User: The target is a J domain-containing protein from Cytophagales: MSTPVHPAHLAEPPEGLEQEVLRLEAELQRAEATLNAFEQAVRAQLGEQIRQIRVLTAVYKARKAAKKEKRREQKRRGKNYKEPQGLLRPQETREDDAPVGDGPAELKRLYREAIVQVHPDKFPEASEAEGRQAAALTTHLNALYERGDLEALRDFHEHILGEQPLRHTPYAVAGNATRNFLLHKKEQLAAALEALLQSQSYQLAVEPDRGKLMDELREQFVQRIAQLTKRTRQ

The starting minibinder is: MSSSSSSSSAFILALKFIIALSKALKSAGKAGKKGKKKIKKEVKKSAMKKFTPEEKEQFKKAMESSDFYDLAAFGLDD

Co-folded model of the target and the binder:
């Protein structure tokens, strides 16, 4: 419930819907942590076997490739050789400009457009904190207009009404749009959670008899090591 | 944090395949080299039917990696 959630509250979402999104995010994170913890448990108990299998497999593949090359050499007198290459890529950026107006008419226009967007009445779903923020923004905007600070009002207007950089934060928009965004996010999280909980990886990760599972894996790994050892020595 | 699903999921799916393959080979008893290859192929096909679309993609990508020792180490070679 700390500070990092505050940008998501600018367009007062329904309290219950926001809480459901947070709950689903937490549940999804716990399910993902369960997968990670299971992997870590397997690596902790069987990491040495996994390392040995990796090493022995590399030796086996190298021996197999050398044996194949020896057969080709016996069939022909000469050999040929070629080498490959790699590449890298740069990045890109972009920028835009804003228009300018003059005098008292421009000041009034900017004020009217901004006040319509920030007035607390535009955010009926706002939390108590978000309502106080909207009121504070309105007070600041009124002060800018009263003293005629056109440049500051343009900056204020651009920051609030030039929302294209903030489009990914829909909580500053009308209440219905905010509700629809949260409903969509809730549906996405619920679907992701259900898919993960039903997945074959998750089912294995929550297997109740972990000891038996680890013993079976250990048996398979030991058998694989023995097989690879025989193949790489002979 | 949340470890990305693809790494842990691919590893765990490889483990599940290894267990399924072990059970199928034990049930088949004595089988020739050609018979074991057929069993391995059928177990892979059956296991992938149960995977989610995301799991199918993760498993296919892991099986194609030349440096992915977690899957190569378990005889999914071949």
């Amino acid at each position: 419930m700390s500070t990092p959630v505050h940008p998501a509250h600018l367009a007062e979402p329904p309290e219950g819907l926001e809480q459901e999104v947070l709950r689903l995010e937490a549940e999804l994170q716990r399910a993902e942590a369960t997968l990670n913890a299971f992997e870590q448990a397997v690596r902790a108990q069987l990491g040495e076997q996994i390392r040995q299998i990796r090493v022995l497999t590399a030796v086996y593949k190298a021996r197999k490739a050398a044996k194949k090359e020896k057969r080709r050499e016996q069939k022909r007198r000469g050999k040929n050789y070629k080498e490959p290459q790699g590449l890298l890529r740069p990045q890109e950026t972009r920028e835009d400009d804003a228009p300018v107006g003059d005098g008292p008419a421009e000041l009034k226009r900017l004020y009217r457009e901004a006040i319509v967007q920030v007035h607390p009445d535009k955010f009926p779903e706002a939390s108590e904190a978000e309502g106080r923020q909207a009121a504070a923004l309105t007070t600041h905007l009124n002060a800018l207009y009263e003293r005629g600070d056109l440049e500051a009002l343009r900056d204020f207007h651009e920051h609030i009404l030039g929302e294209q950089p903030l489009r990914h934060t829909p909580y500053a928009v009308a209440g219905n749009a905010t509700r629809n965004f949260l409903l969509h996010k809730k549906e996405q999280l619920a679907a992701a959670l259900e898919a993960l909980l039903q997945s074959q990886s998750y089912q294995l990760a929550v297997e109740p008899d972990r000891g038996k599972l680890m013993d079976e894996l250990r048996e398979q790994f030991v058998q694989r090591i023995a097989q690879l050892t025989k193949r790489t020595r002979q | 944090m949340s470890s990305s699903s693809s790494s842990s999921s691919a590893f765990i799916l490889a483990l599940k395949f290894i267990i399924a393959l072990s059970k199928a080979l034990k049930s088949a008893g004595k089988a020739g080299k050609k018979g074991k290859k057929k069993i391995k192929k059928e177990v892979k096909k059956s296991a992938m039917k149960k995977f989610t679309p995301e799991e199918k993609e993760q498993f296919k990508k892991a099986m194609e990696s030349s440096d992915f020792y977690d899957l190569a180490a378990f005889g999914l070679d071949d």

Where do they meet?

Model: On a mostly helical surface. The binder's first helix lays F11, I12, L15 and I19 against a hydrophobic patch that includes target L35, F38, V42, L204 and L217. Nearby, binder E55 hydrogen-bonds to target S199, Q200 and S201. All structures and outcomes here are computed, with each effect drawn from comparing predicted interfaces, not from measurement.

User: With that design as the template, the best so far, do the replacements T52->Y, E55->Q, A73->L and G75->A improve predicted binding?

Model: No, they are a large step backward. Q55 loses E55's hydrogen bonds, the other new residues make little contact, and the binder shifts. Losing a carboxylate suited to backbone NH and serine hydroxyl groups may matter, but this round cannot separate the replacements.

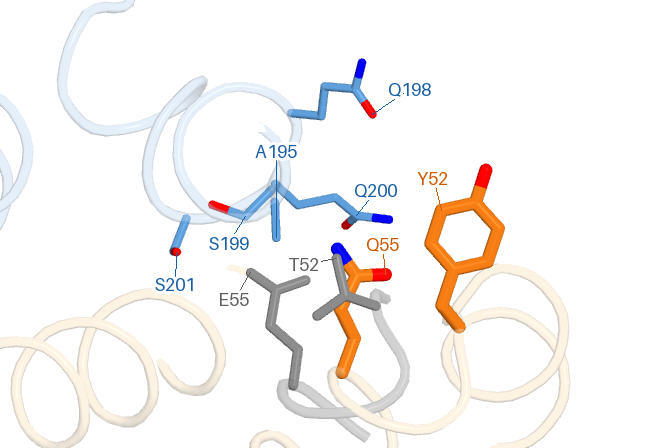
E55->Q and T52->Y near target A195 and S199 to S201, with old side chains gray, new ones orange and target residues blue. The close-ups each come from a single predicted structure, whose polar contacts are dashed; the text follows the consensus of the predictions, so the two can differ.

User: Do L13->F, K16->E, I18->F and S22->Y make a weaker predicted binder?

Model: Yes, far weaker. The old residues meet target Q200, S201 and Q220, but the variant cannot be placed reliably, so its contacts offer no explanation. Added bulk and a reversed charge may overload this helix face.

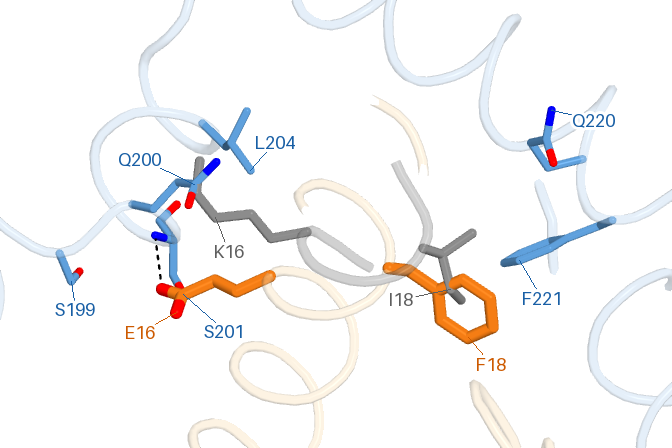
K16->E and I18->F with target Q200, L204, Q220 and F221.

User: What is the predicted verdict on K23->R: help, hindrance or neither?

Model: Neither, really. Lysine only grazes target E216, while arginine forms salt bridges with E207 and E216. Contacts lost elsewhere, including binder E55's bond to the S201 side chain, may offset that.

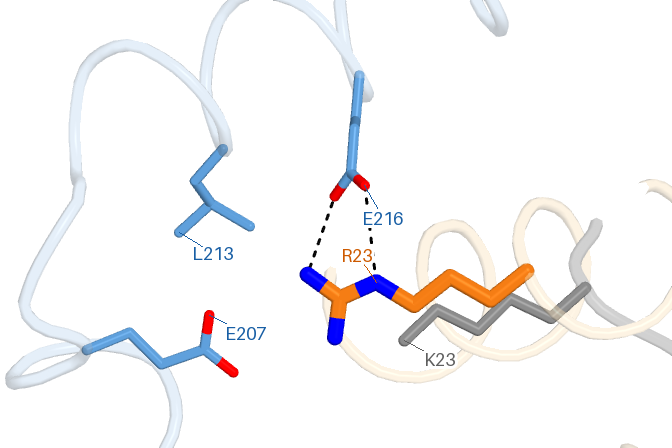
K23->R with target E207, L213 and E216.

User: Does K50->I undermine what the template does well?

Model: Yes, predicted binding falls. Both side chains rest against target Q200, but binder E55 loses its side-chain and backbone bonds to S201. A branched hydrophobic residue may suit this polar corner less than flexible lysine does.

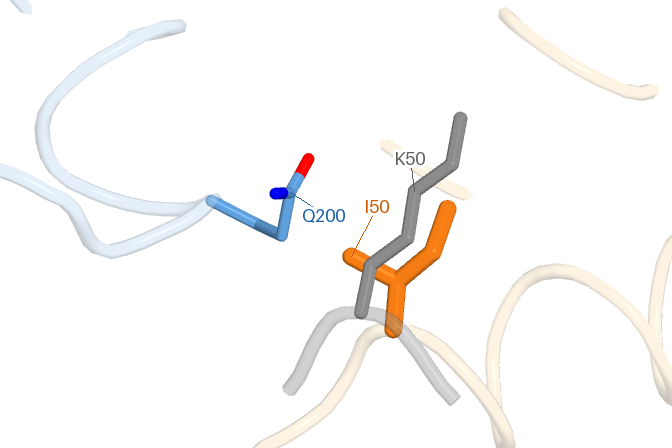
K50->I beside target Q200.

User: Is the effect of D70->N on predicted affinity positive, negative or null?

Model: Null. Aspartate has no consistent partner here, and asparagine merely brushes target I53, R54, T57 and R224. Binder E55's bond to the S201 side chain disappears again, without evident cost.

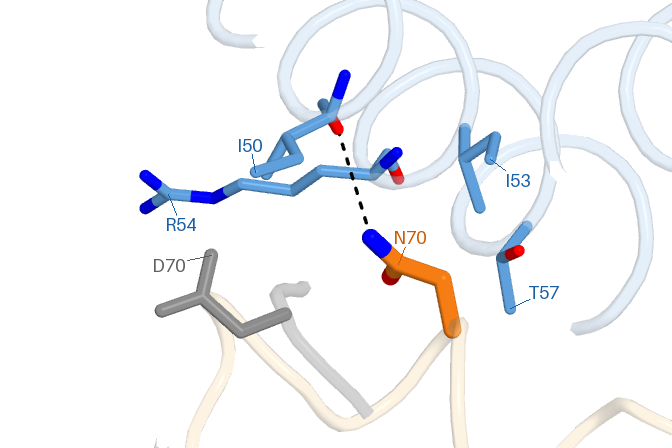
D70->N near target I53, R54 and T57, with the old binder laid onto the new pose.

User: Is S9->I an improvement over the template?

Model: Yes, a predicted improvement, and it becomes the template. Serine hardly reaches target L35 and S201, whereas isoleucine settles against L35, probably extending the helix's hydrophobic face.

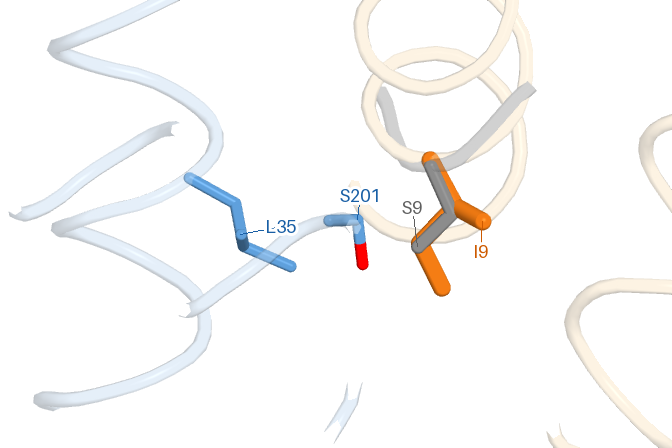
S9->I with target L35 and S201.

User: Does E64->K weaken predicted binding?

Model: Not weaker, just equivalent. Neither residue keeps contact with the target, which probably explains why reversing the charge is tolerated.

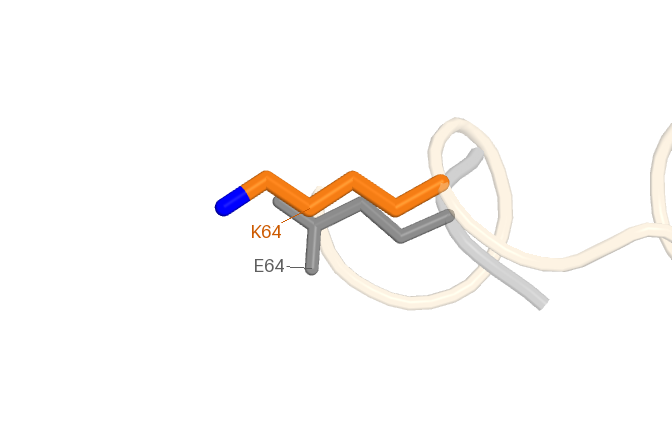
E64->K, with no target residue close enough to draw.

User: Is F74->S a help or a hindrance?

Model: Neither, in the prediction. The ring lies against target Q220, F221 and R224, while serine only skims R224. Those loop contacts seem dispensable, though a new hydrogen bond from binder K16 to target Q200 may compensate.

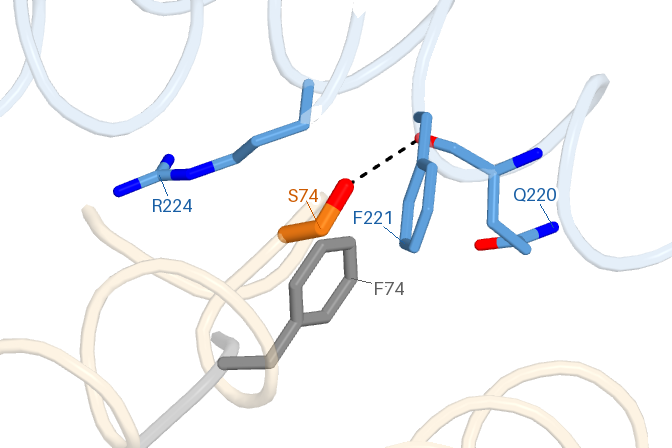
F74->S near target Q220, F221 and R224, with the old binder laid onto the new pose.

User: Do I19->Y, K40->F, D67->E and Y69->Q undermine the template?

Model: No, they build on its predicted binding, and all are carried into a new template. Y19 keeps isoleucine's contacts with target L213 and L217 and adds a hydrogen bond to E216, suiting a spot where hydrophobic surface meets charge. The longer E67 trades a backbone hydrogen bond with target R54 for packing against it and a salt bridge to R43. F40 and Q69 make no lasting contact. Y19 and E67 are plausible contributors, but neither is tested alone.

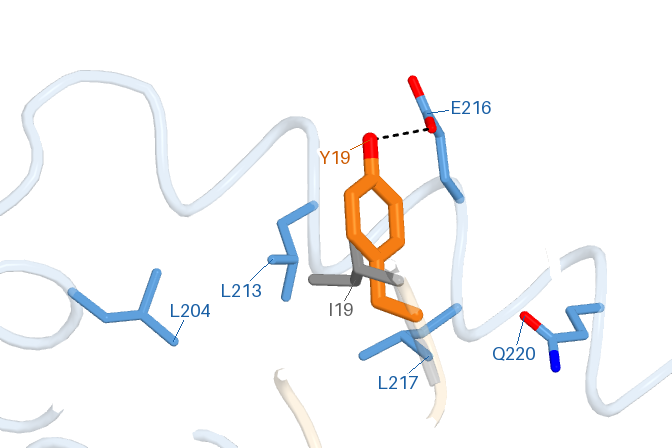
I19->Y with target L213, E216 and L217.

User: What effect does D77->I have on predicted affinity?

Model: Essentially none. Aspartate grazes target R231, whereas isoleucine leans on R224, which also gains a hydrogen bond from binder A73's backbone. Extra contact at this tail seems to count for little.

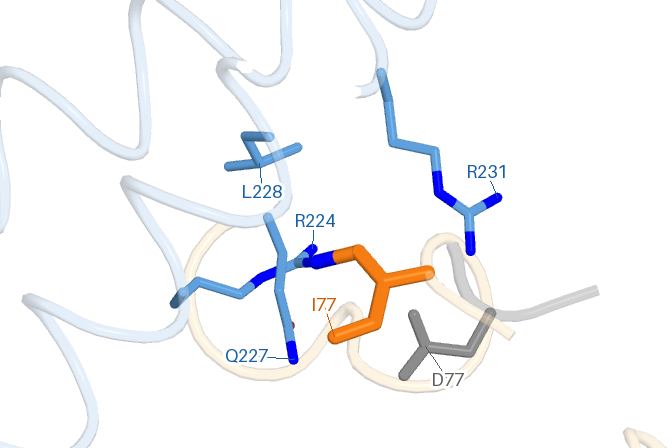
D77->I near target R224 and R231.

User: Do I12->A, L15->F, S22->A and E67->T improve on the template?

Model: No, predicted binding drops sharply. A12 gives up target L35 and L204, A22 loses the hydrogen bond to Q220, and T67 exchanges the R43 salt bridge for a hydrogen bond to R54. F15 spreads beyond V42 and L217 to F38, L46, L204 and M214, yet that broader reach does not rescue the combination.

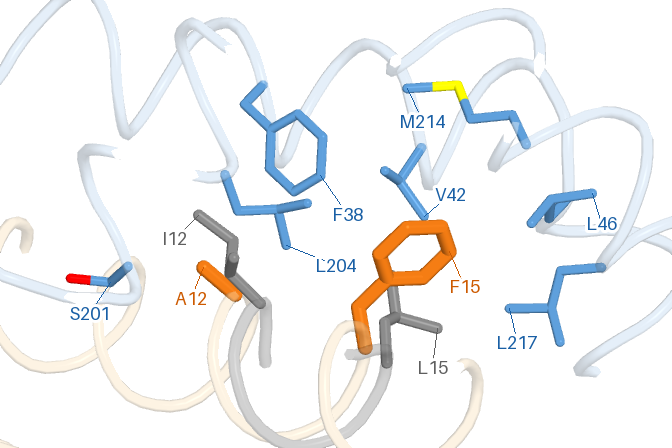
L15->F and I12->A among target F38, V42, L204 and L217.

User: Does S5->T make a weaker predicted binder?

Model: No, an equivalent one. Both small hydroxyl residues sit against target E32, and the extra methyl finds no new partner.

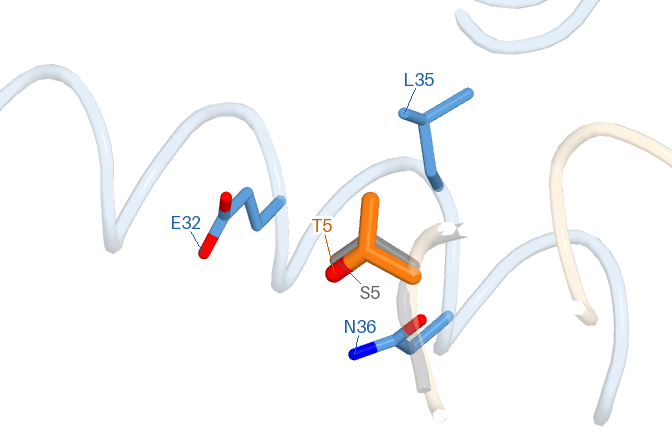
S5->T with target E32, L35 and N36.

User: What is the verdict on I9->S?

Model: A large hindrance to predicted binding. Isoleucine now nestles against target L35 and S201, and serine scarcely reaches either. This mirrors the earlier gain and supports the inference that nonpolar bulk matters here.

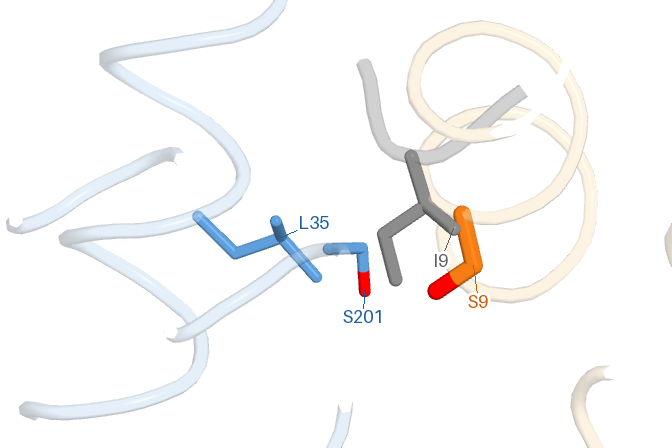
I9->S with target L35 and S201.

User: Do L15->Y, Y19->R, S66->Q and L71->V undermine the template?

Model: Yes, severely, by the prediction. Y15 leaves target V42 and hydrogen-bonds to Q220, while R19 loses L213, E216 and L217. Q66 drops the hydrogen bond to R54, V71 no longer reaches I50, and the binder shifts. Polar groups may fit the hydrophobic patch poorly, but no single replacement can be blamed.

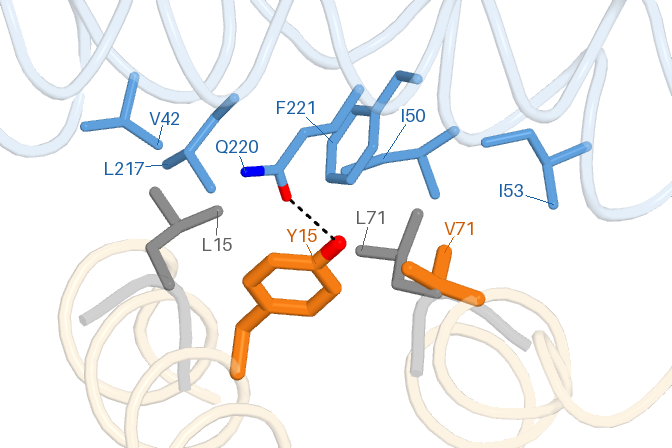
L71->V and L15->Y near target V42, I50, L217 and Q220.

User: Is the predicted effect of I9->S, S22->T, K50->H and T52->I positive, negative or null?

Model: Negative. S9 hydrogen-bonds to target S201 but loses L35, and T22 touches Q220 without serine's hydrogen bond. H50 stays against Q200, while I52 adds A195 to its contact with S199. The loss at position 9 probably contributes, since I9->S is costly alone.

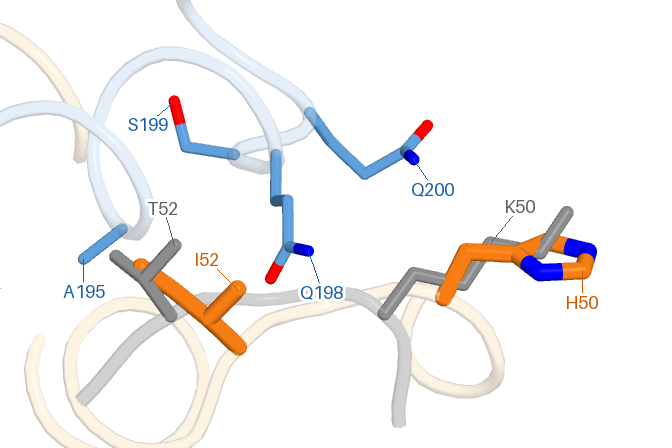
T52->I and K50->H near target A195, S199 and Q200.

User: Which design is best overall?

Model: The template carrying S9->I, I19->Y, K40->F, D67->E and Y69->Q, which is predicted to bind far better than the start, with a confidently modelled interface: MSSSSSSSIAFILALKFIYALSKALKSAGKAGKKGKKKIFKEVKKSAMKKFTPEEKEQFKKAMESSEFQDLAAFGLDD

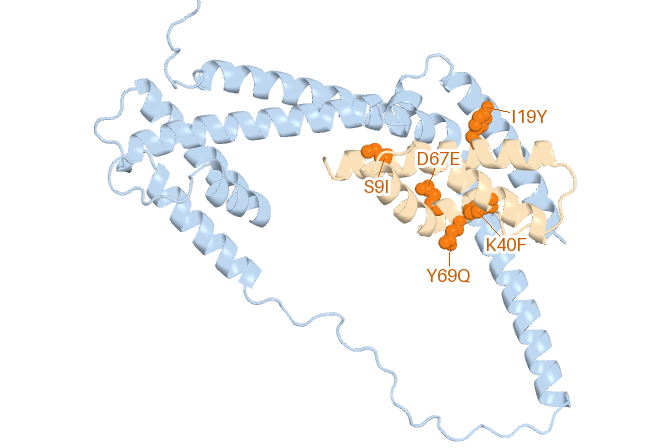
The whole final complex, target pale blue and binder pale orange, with side chains that differ from the start as orange spheres.

User: What does this target want from a binder?

Model: The predictions favor a continuous hydrophobic helix face. The firmest evidence is for isoleucine at binder position 9, against target L35. F11, I12 and L15 cover the patch around target F38, V42 and L217, Y19 combines packing with a hydrogen bond to E216, and L71 meets I50, I53 and F221.

Around that core, the favored design pairs binder S22 with target Q220, E55 with the backbone of Q200 and S201, and acidic E67 with R43, though these preferences rest on grouped replacements. Positions 5, 23, 64, 70, 74 and 77 tolerate the replacements tried, without gain.

The predictions argue against serine at 9 and isoleucine at 50. Less certainly, they discourage shrinking I12, putting aromatics at 15 or arginine at 19, and removing E55's charge.